# Substitutions in a minibinder against a DUF2958 domain-containing protein

Target sequence: MQLITDEIRRQLPPLYTTENTSDPVAWVKYFTPDSSWTWYAAEFDGQDTFFGLVQGLEEELGYFSLAELQQARGPSGLPIERDLHFQPTPLSQLRQRIRT

Starting minibinder: QGKSESKLKKKLRRRADLLYLKIRFLMNMQISSEQMLEEREARIAAAAGNPAEQAELEFQKAFYKARKERSMKRFRKDIRRDFRKLQALAEELQ

The predicted pose of the binder on its target:
Amino acid sequence: MQLITDEIRRQLPPLYTTENTSDPVAWVKYFTPDSSWTWYAAEFDGQDTFFGLVQGLEEELGYFSLAELQQARGPSGLPIERDLHFQPTPLSQLRQRIRT
Amino acid sequence: QGKSESKLKKKLRRRADLLYLKIRFLMNMQISSEQMLEEREARIAAAAGNPAEQAELEFQKAFYKARKERSMKRFRKDIRRDFRKLQALAEELQ
């Protein structure tokens, strides 16, 4: 499955675009079909680096790699998929409150 | 002029506040990641004899570790970038 498309590249703003935004929008969701990891991307550098919300062993804002997502295989050997039904959603609606 | 200096001082303060928040975030990230990796190692040891559970726990540990290291490395670059911008603004104010 293609994790990044021309439409997604057009929708995702560059890194640092939302650094002064209180509630950035996630434009794309990736997930592990054979585990419990989810990624919501809010920014992309056009090549490899996303910034967004990661829900795995814990929930946090951070950076993640397109190449890593493309190469990753879950515990049953399944690749990471893109949620084709995901609608752009503010991060506040996707996460629990993060302590600072 | 006073207006230009006032705008520069506000911009300097804003950037310093953002830098401080990023440093705090990175410190918390490092502490929490060390605690999480220790917990994962303990759970892997406790899952001896259950290959399916061990495979999931090893995947989670390895993927979490690699991603965290890359994310923290990137945040360190962000802090250096923001610090250089802060220095440039401070020089402008003299």

All structures and outcomes described here were predicted by computation, and none was measured in an experiment.

## Mutant 1: K68E + R81Y

Making K68E + R81Y in the starting binder sent predicted binding sharply down. In the binder's second helix, K68 had formed salt bridges with target E58 and E60, while R81 had paired with target E19 and rested against Y16. The mutant could not be placed reliably on the target. Removing positive charge beside these glutamates probably hurt, though neither substitution was tested alone.

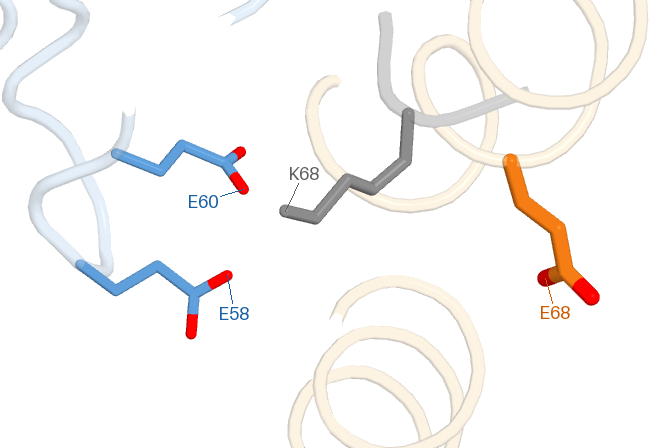
K68E, overlaid on the earlier pose near target E58 and E60, with the old side chain gray, the new one orange and target residues blue. The close-ups each come from a single predicted structure, whose polar contacts are dashed; a bond that most other predictions lack is treated as absent in the text.

## Mutant 2: D78S

The modelled interaction with the target suffered badly with D78S. Binder D78, in the second helix, had touched and hydrogen-bonded to target Y16 and Y63. With serine, no dependable binding arrangement emerged. A carboxylate accepts hydrogen bonds well from tyrosine hydroxyls, and serine may have been too short to take over.

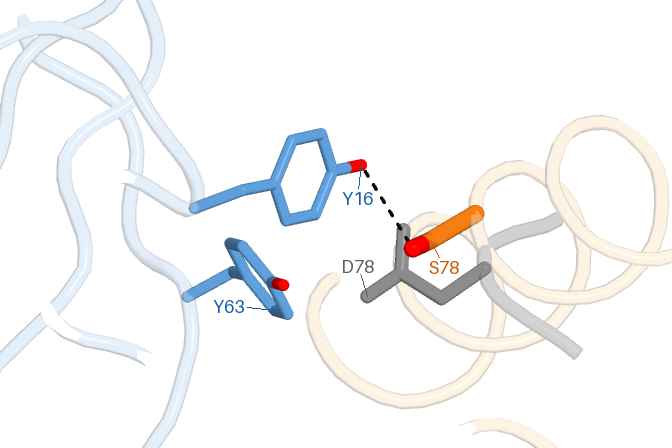
D78S with target Y16 and Y63.

## Mutant 3: F75N

The predicted consequence of F75N was greatly weakened binding. The ring of binder F75, one turn before D78, had lain against target G62 and Y63, and the mutant's placement became uncertain. Glycine leaves the backbone exposed for a flat ring to cover, a job that small, polar asparagine presumably did poorly.

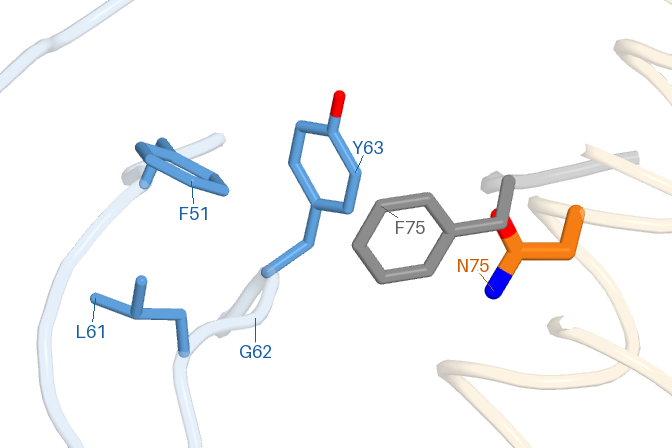
F75N with target F51, L61, G62 and Y63.

## Mutant 4: E56L

The computed outcome of E56L was no real change in binding. Binder E56, early in the second helix, had only grazed target S35 and P75. Leucine settled against P75, but binder F59 lost contact with target R73. The nonpolar gain at this edge apparently brought little net benefit, and the starting design remained the running best.

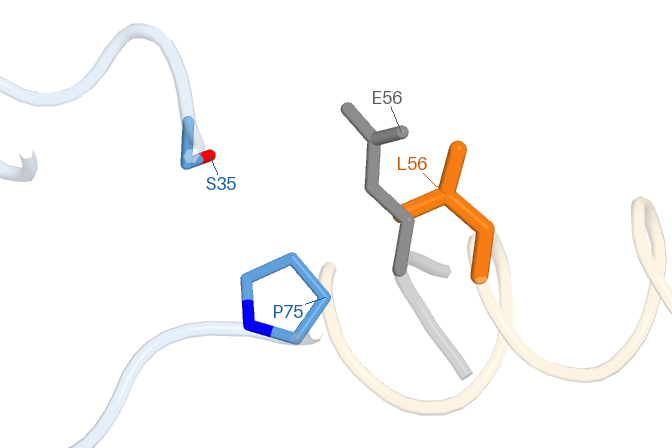
E56L with target S35 and P75.

## Mutant 5: Q60R + S71Y

Q60R + S71Y merited a look because it severely impaired predicted binding. In the second helix, binder Q60 had touched target L57, and binder S71 had hydrogen-bonded to the backbone of target Y63. No trustworthy complex was obtained. Both replacements were larger and could have crowded the interface, but this mutant could not separate their effects.

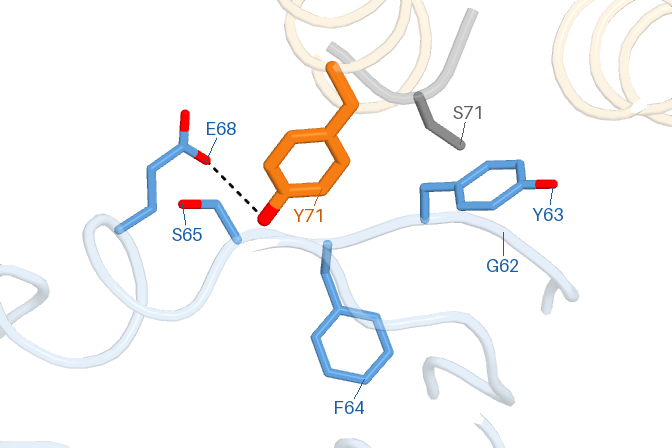
S71Y with target G62, Y63, F64, S65 and E68.

## Mutant 6: L18W

When L18W was made, predicted binding dropped steeply. Binder L18, in the first helix, had made no consistent contact with the target, yet the mutant had no well-defined position on it. The contacts did not explain this loss.

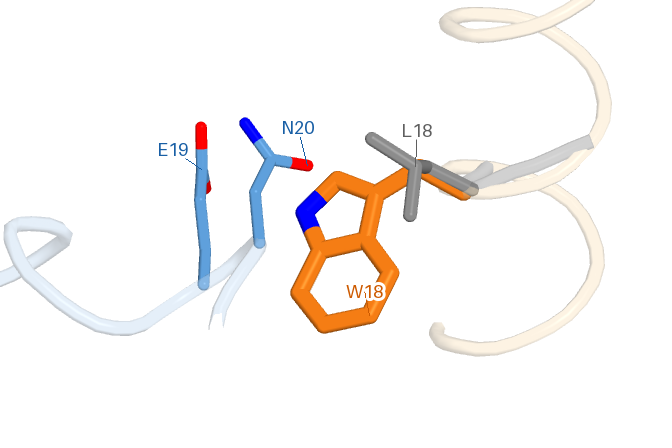
L18W, overlaid on the earlier pose near target E19 and N20.

## Mutant 7: Q60R

The computed interaction suffered heavily with Q60R alone. Binder Q60's contact with target L57 again gave way to an uncertain complex, suggesting that a long, positive side chain fitted poorly here. Arginine was enough to produce a loss like that of mutant 5, leaving the effect of S71Y unknown.

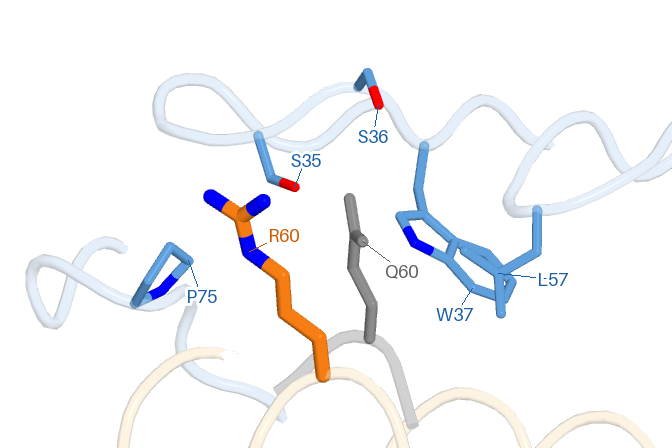
Q60R, overlaid on the earlier pose near target S35, W37, L57 and P75.

## Mutant 8: M29Q + F63W

M29Q + F63W resulted in much weaker predicted binding. Binder M29, in the first helix, had only brushed target E60, whereas binder F63, in the second, had nestled against target W37, W39 and A72. The mutant could not be docked with confidence. Tryptophan may have overfilled that hydrophobic site, although M29Q could also have contributed.

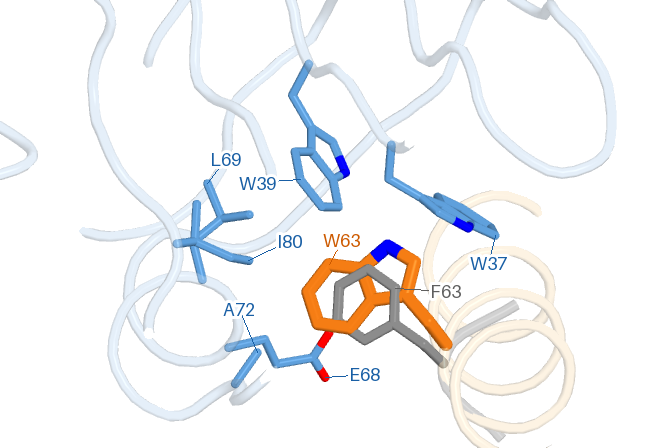
F63W with target W37, W39, A72 and neighboring residues.

## Mutant 9: R74W

The outcome of R74W was a large predicted loss of binding. Binder R74, in the second helix, had hydrogen-bonded to target Y16 and leaned on Y63. How the mutant would sit was unresolved. A broad, rigid ring may have been hard to accommodate beside these tyrosines.

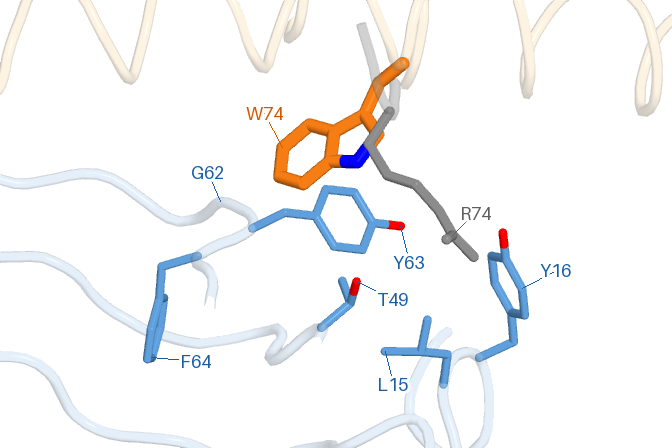
R74W, overlaid on the earlier pose near target Y16, T49 and Y63.

## Mutant 10: F75W

F75W deserved attention because it improved predicted binding. Binder W75 kept phenylalanine's contacts with target G62 and Y63 and also reached F51. Together with the asparagine result, this suggested that the patch rewarded a broad aromatic surface.

Elsewhere, binder R15 gained a salt bridge with target E19, and binder Q60 gained hydrogen bonds to target S35 and W37. Binder S71 lost its hold on target Y63, as did binder R67 on target F64. This mutant became the running best.

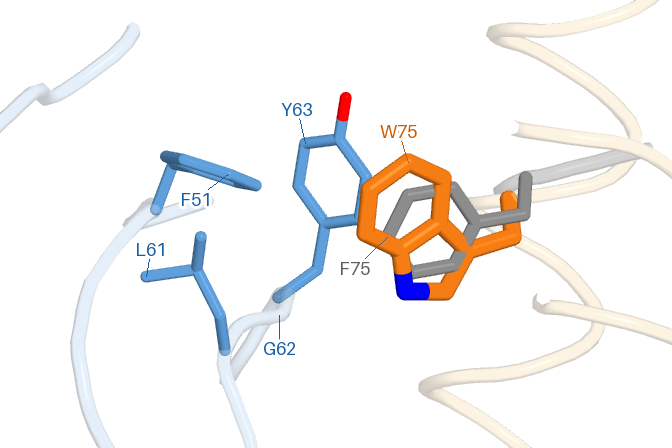
F75W with target F51, L61, G62 and Y63.

## Mutant 11: Y64F + R81H

Adding Y64F + R81H to the running best lowered predicted binding greatly. In the second helix, binder F64 still lay against target W37, L57 and E58, but lacked the hydroxyl that had hydrogen-bonded to E58. Binder H81 still touched target Y16 but lost the salt bridge to E19. Because the packing survived, the missing polar bonds were the likely cause, in unknown proportions.

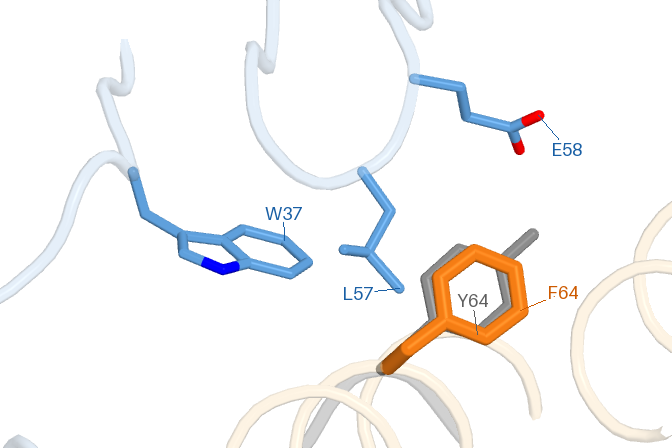
Y64F with target W37, L57 and E58.

## Mutant 12: M36I + R40Y

The predicted interaction suffered greatly with M36I + R40Y. Binder M36 and R40, a turn apart in the first helix, had both rested on target L57, and the mutant yielded no convincing complex. Branched isoleucine or bulky tyrosine may have fitted less well than the flexible originals.

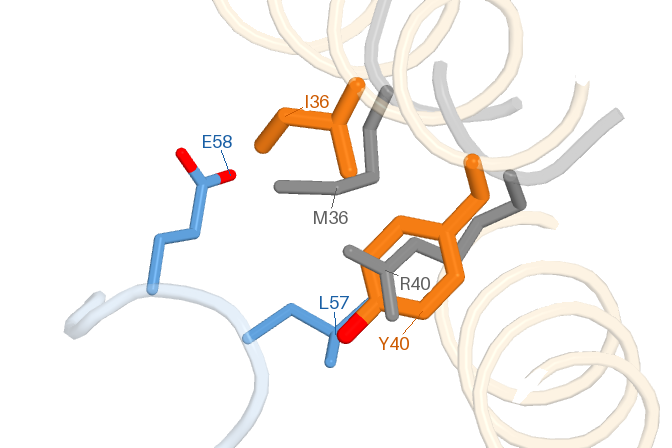
M36I + R40Y with target L57 and E58.

## Mutant 13: F59N

The consequence of F59N was far weaker modelled binding. Binder F59, in the second helix, had covered the target's loop at G74 and P75, and with asparagine the binder's position became doubtful. Glycine and proline offer a good seat for an aromatic ring, which the small amide probably could not replace.

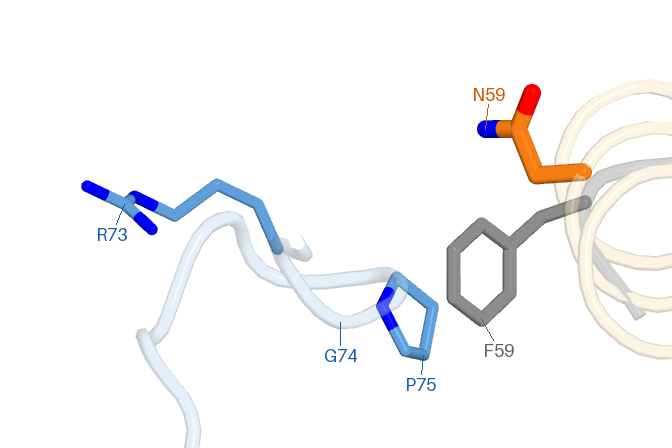
F59N, overlaid on the earlier pose near target R73, G74 and P75.

## Mutant 14: R40Q + F59W

The outcome of R40Q + F59W was a predicted gain in binding. Binder W59 kept the contacts with target G74 and P75, extended to S35 and W37, and hydrogen-bonded to the backbone of R73, which phenylalanine's ring cannot do. Binder Q40 gave up arginine's contact with target L57, while binder L18 came against target E19. The contacts pointed toward tryptophan, but the gain belonged to the pair. Both joined F75W in the running best.

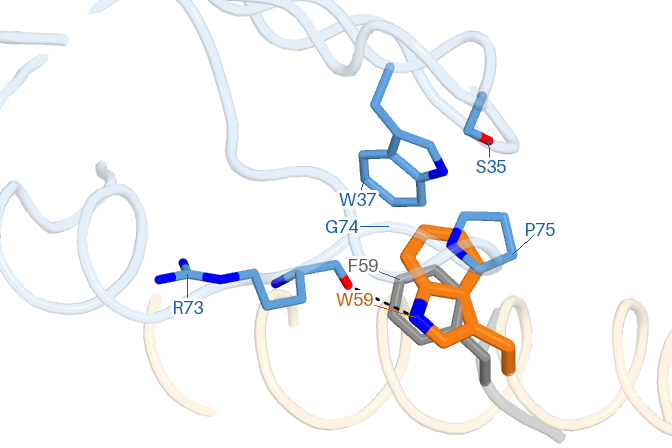
F59W with target S35, W37, R73, G74 and P75.

## Mutant 15: Q60V + Y64M

Q60V + Y64M was instructive because it strongly impaired computed binding. Binder V60 lost glutamine's hydrogen bonds to target S35 and W37 and scarcely reached L57. Binder M64 kept only L57, giving up tyrosine's contacts with target W37 and E58. Binder W59 also slipped from target S35.

New contacts elsewhere, including binder F25 with target L61 and binder S32 with target E58, did not compensate. This region seemed to need hydrogen bonding as well as nonpolar contact.

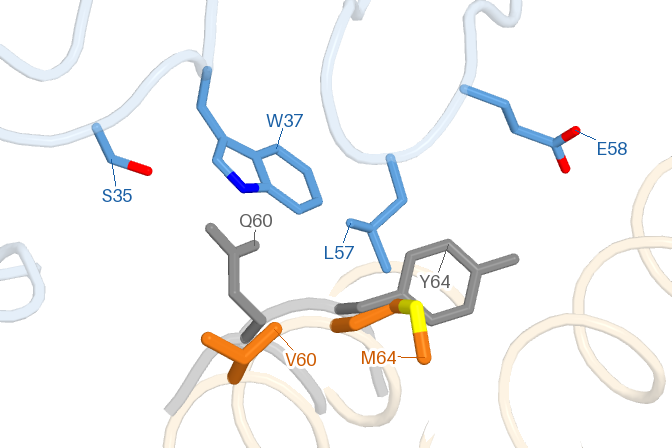
Q60V + Y64M with target S35, W37, L57 and E58.

## Mutant 16: Q60E + R74G

With Q60E + R74G, predicted binding rose substantially. Binder E60 lost the hydrogen bond to target S35 but kept the one to W37, and lay against both W37 and L57. Binder G74 only skimmed target Y63, whereas arginine had by then been resting on T49 and Y63.

Binder R70 gained a salt bridge with target D48 and a hydrogen bond to T49, perhaps using space vacated by R74. Binder R67 switched its salt bridge from target E60 to target E68 and left V54, while binder F63 left target A72. Neither substitution could be credited alone, and both were carried into the running best.

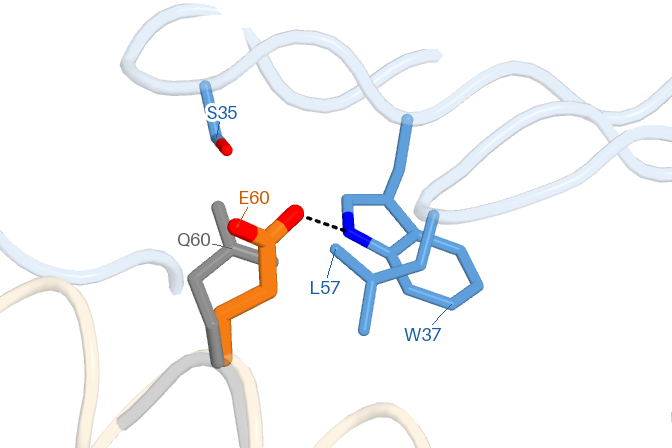
Q60E with target S35, W37 and L57.

## Mutant 17: A66Q + D78A

The modelled interaction suffered with A66Q + D78A. Binder position 66, in the second helix, made only glancing contact with target E68 before and after. Binder A78 still touched target Y16 but lost aspartate's contact and hydrogen bond with Y63. Binder R15 lost its salt bridge to target E19, while binder F63 regained target A72. As with D78S, shortening the aspartate plausibly hurt, even though here it removed a like charge near E19.

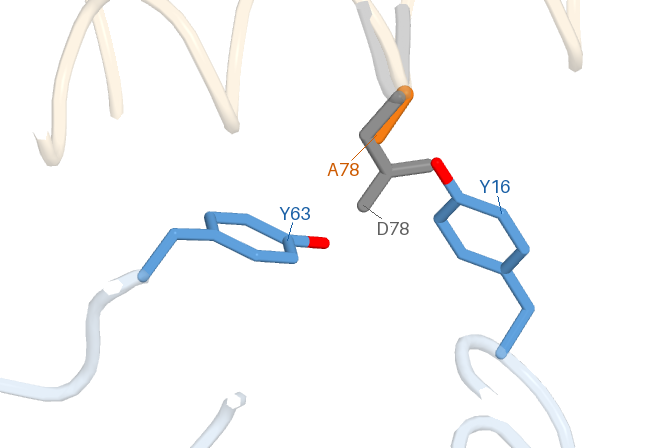
D78A with target Y16 and Y63.

## Mutant 18: S32R + F63L

S32R + F63L brought markedly weakened predicted binding. In the first helix, binder R32 turned serine's marginal contact with target E58 into a salt bridge, and binder L63 still touched target W37 and W39. However, the binder shifted on the target, and its R67 lost the salt bridge with target E68. Either the longer arginine or the missing aromatic ring could have caused the movement.

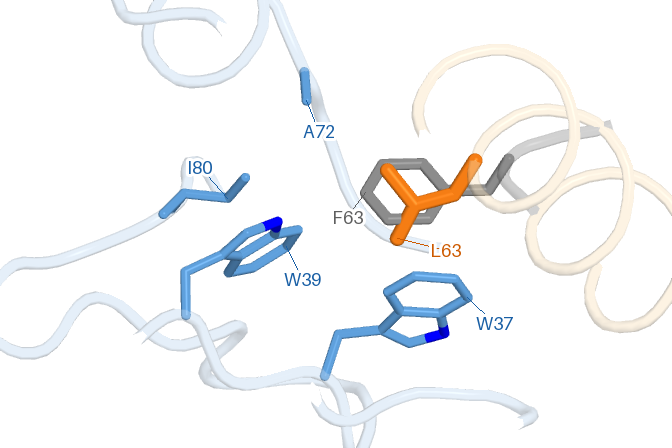
F63L with target W37, W39, A72 and I80.

## What the target wants from a binder

The best design overall was mutant 16, carrying R40Q + F59W + Q60E + R74G + F75W. Its modelled interface was confident, and its predicted binding was far better than the starting design's.

Final sequence: QGKSESKLKKKLRRRADLLYLKIRFLMNMQISSEQMLEEQEARIAAAAGNPAEQAELEWEKAFYKARKERSMKGWRKDIRRDFRKLQALAEELQ

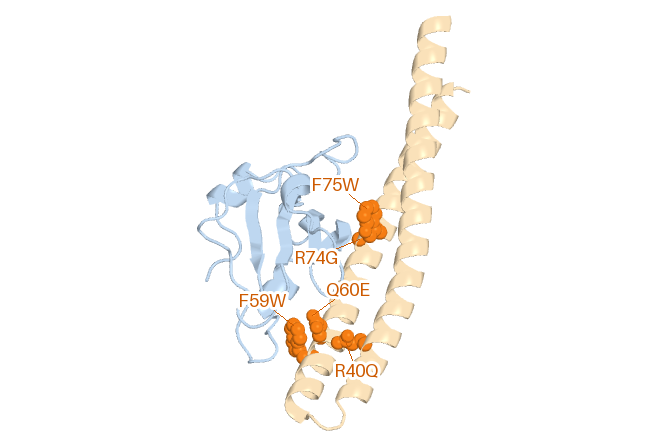
The final complex, with the target pale blue, the binder pale orange and side chains that differ from the start as orange spheres.

The predictions favored an interface carried by aromatic residues in the binder's second helix: W59 over target G74 and P75, W75 against target F51, G62 and Y63, F63 beside target W37 and W39, and Y64 hydrogen-bonding to target E58.

Around these, they favored binder E60 hydrogen-bonding to target W37, paired with glycine at binder position 74, and binder D78 beside target Y16 and Y63. Positive binder side chains met the target's acidic ones: R67 with E68, K68 with E58 and E60, R70 with D48, and R15, K22 and R81 with E19.

The predictions argued against asparagine at binder positions 59 and 75, arginine at 60, serine at 78, and tryptophan at 18 or 74. Replacing binder F63, Y64, K68 or R81 also accompanied losses, though only in double mutants, so those warnings were less certain.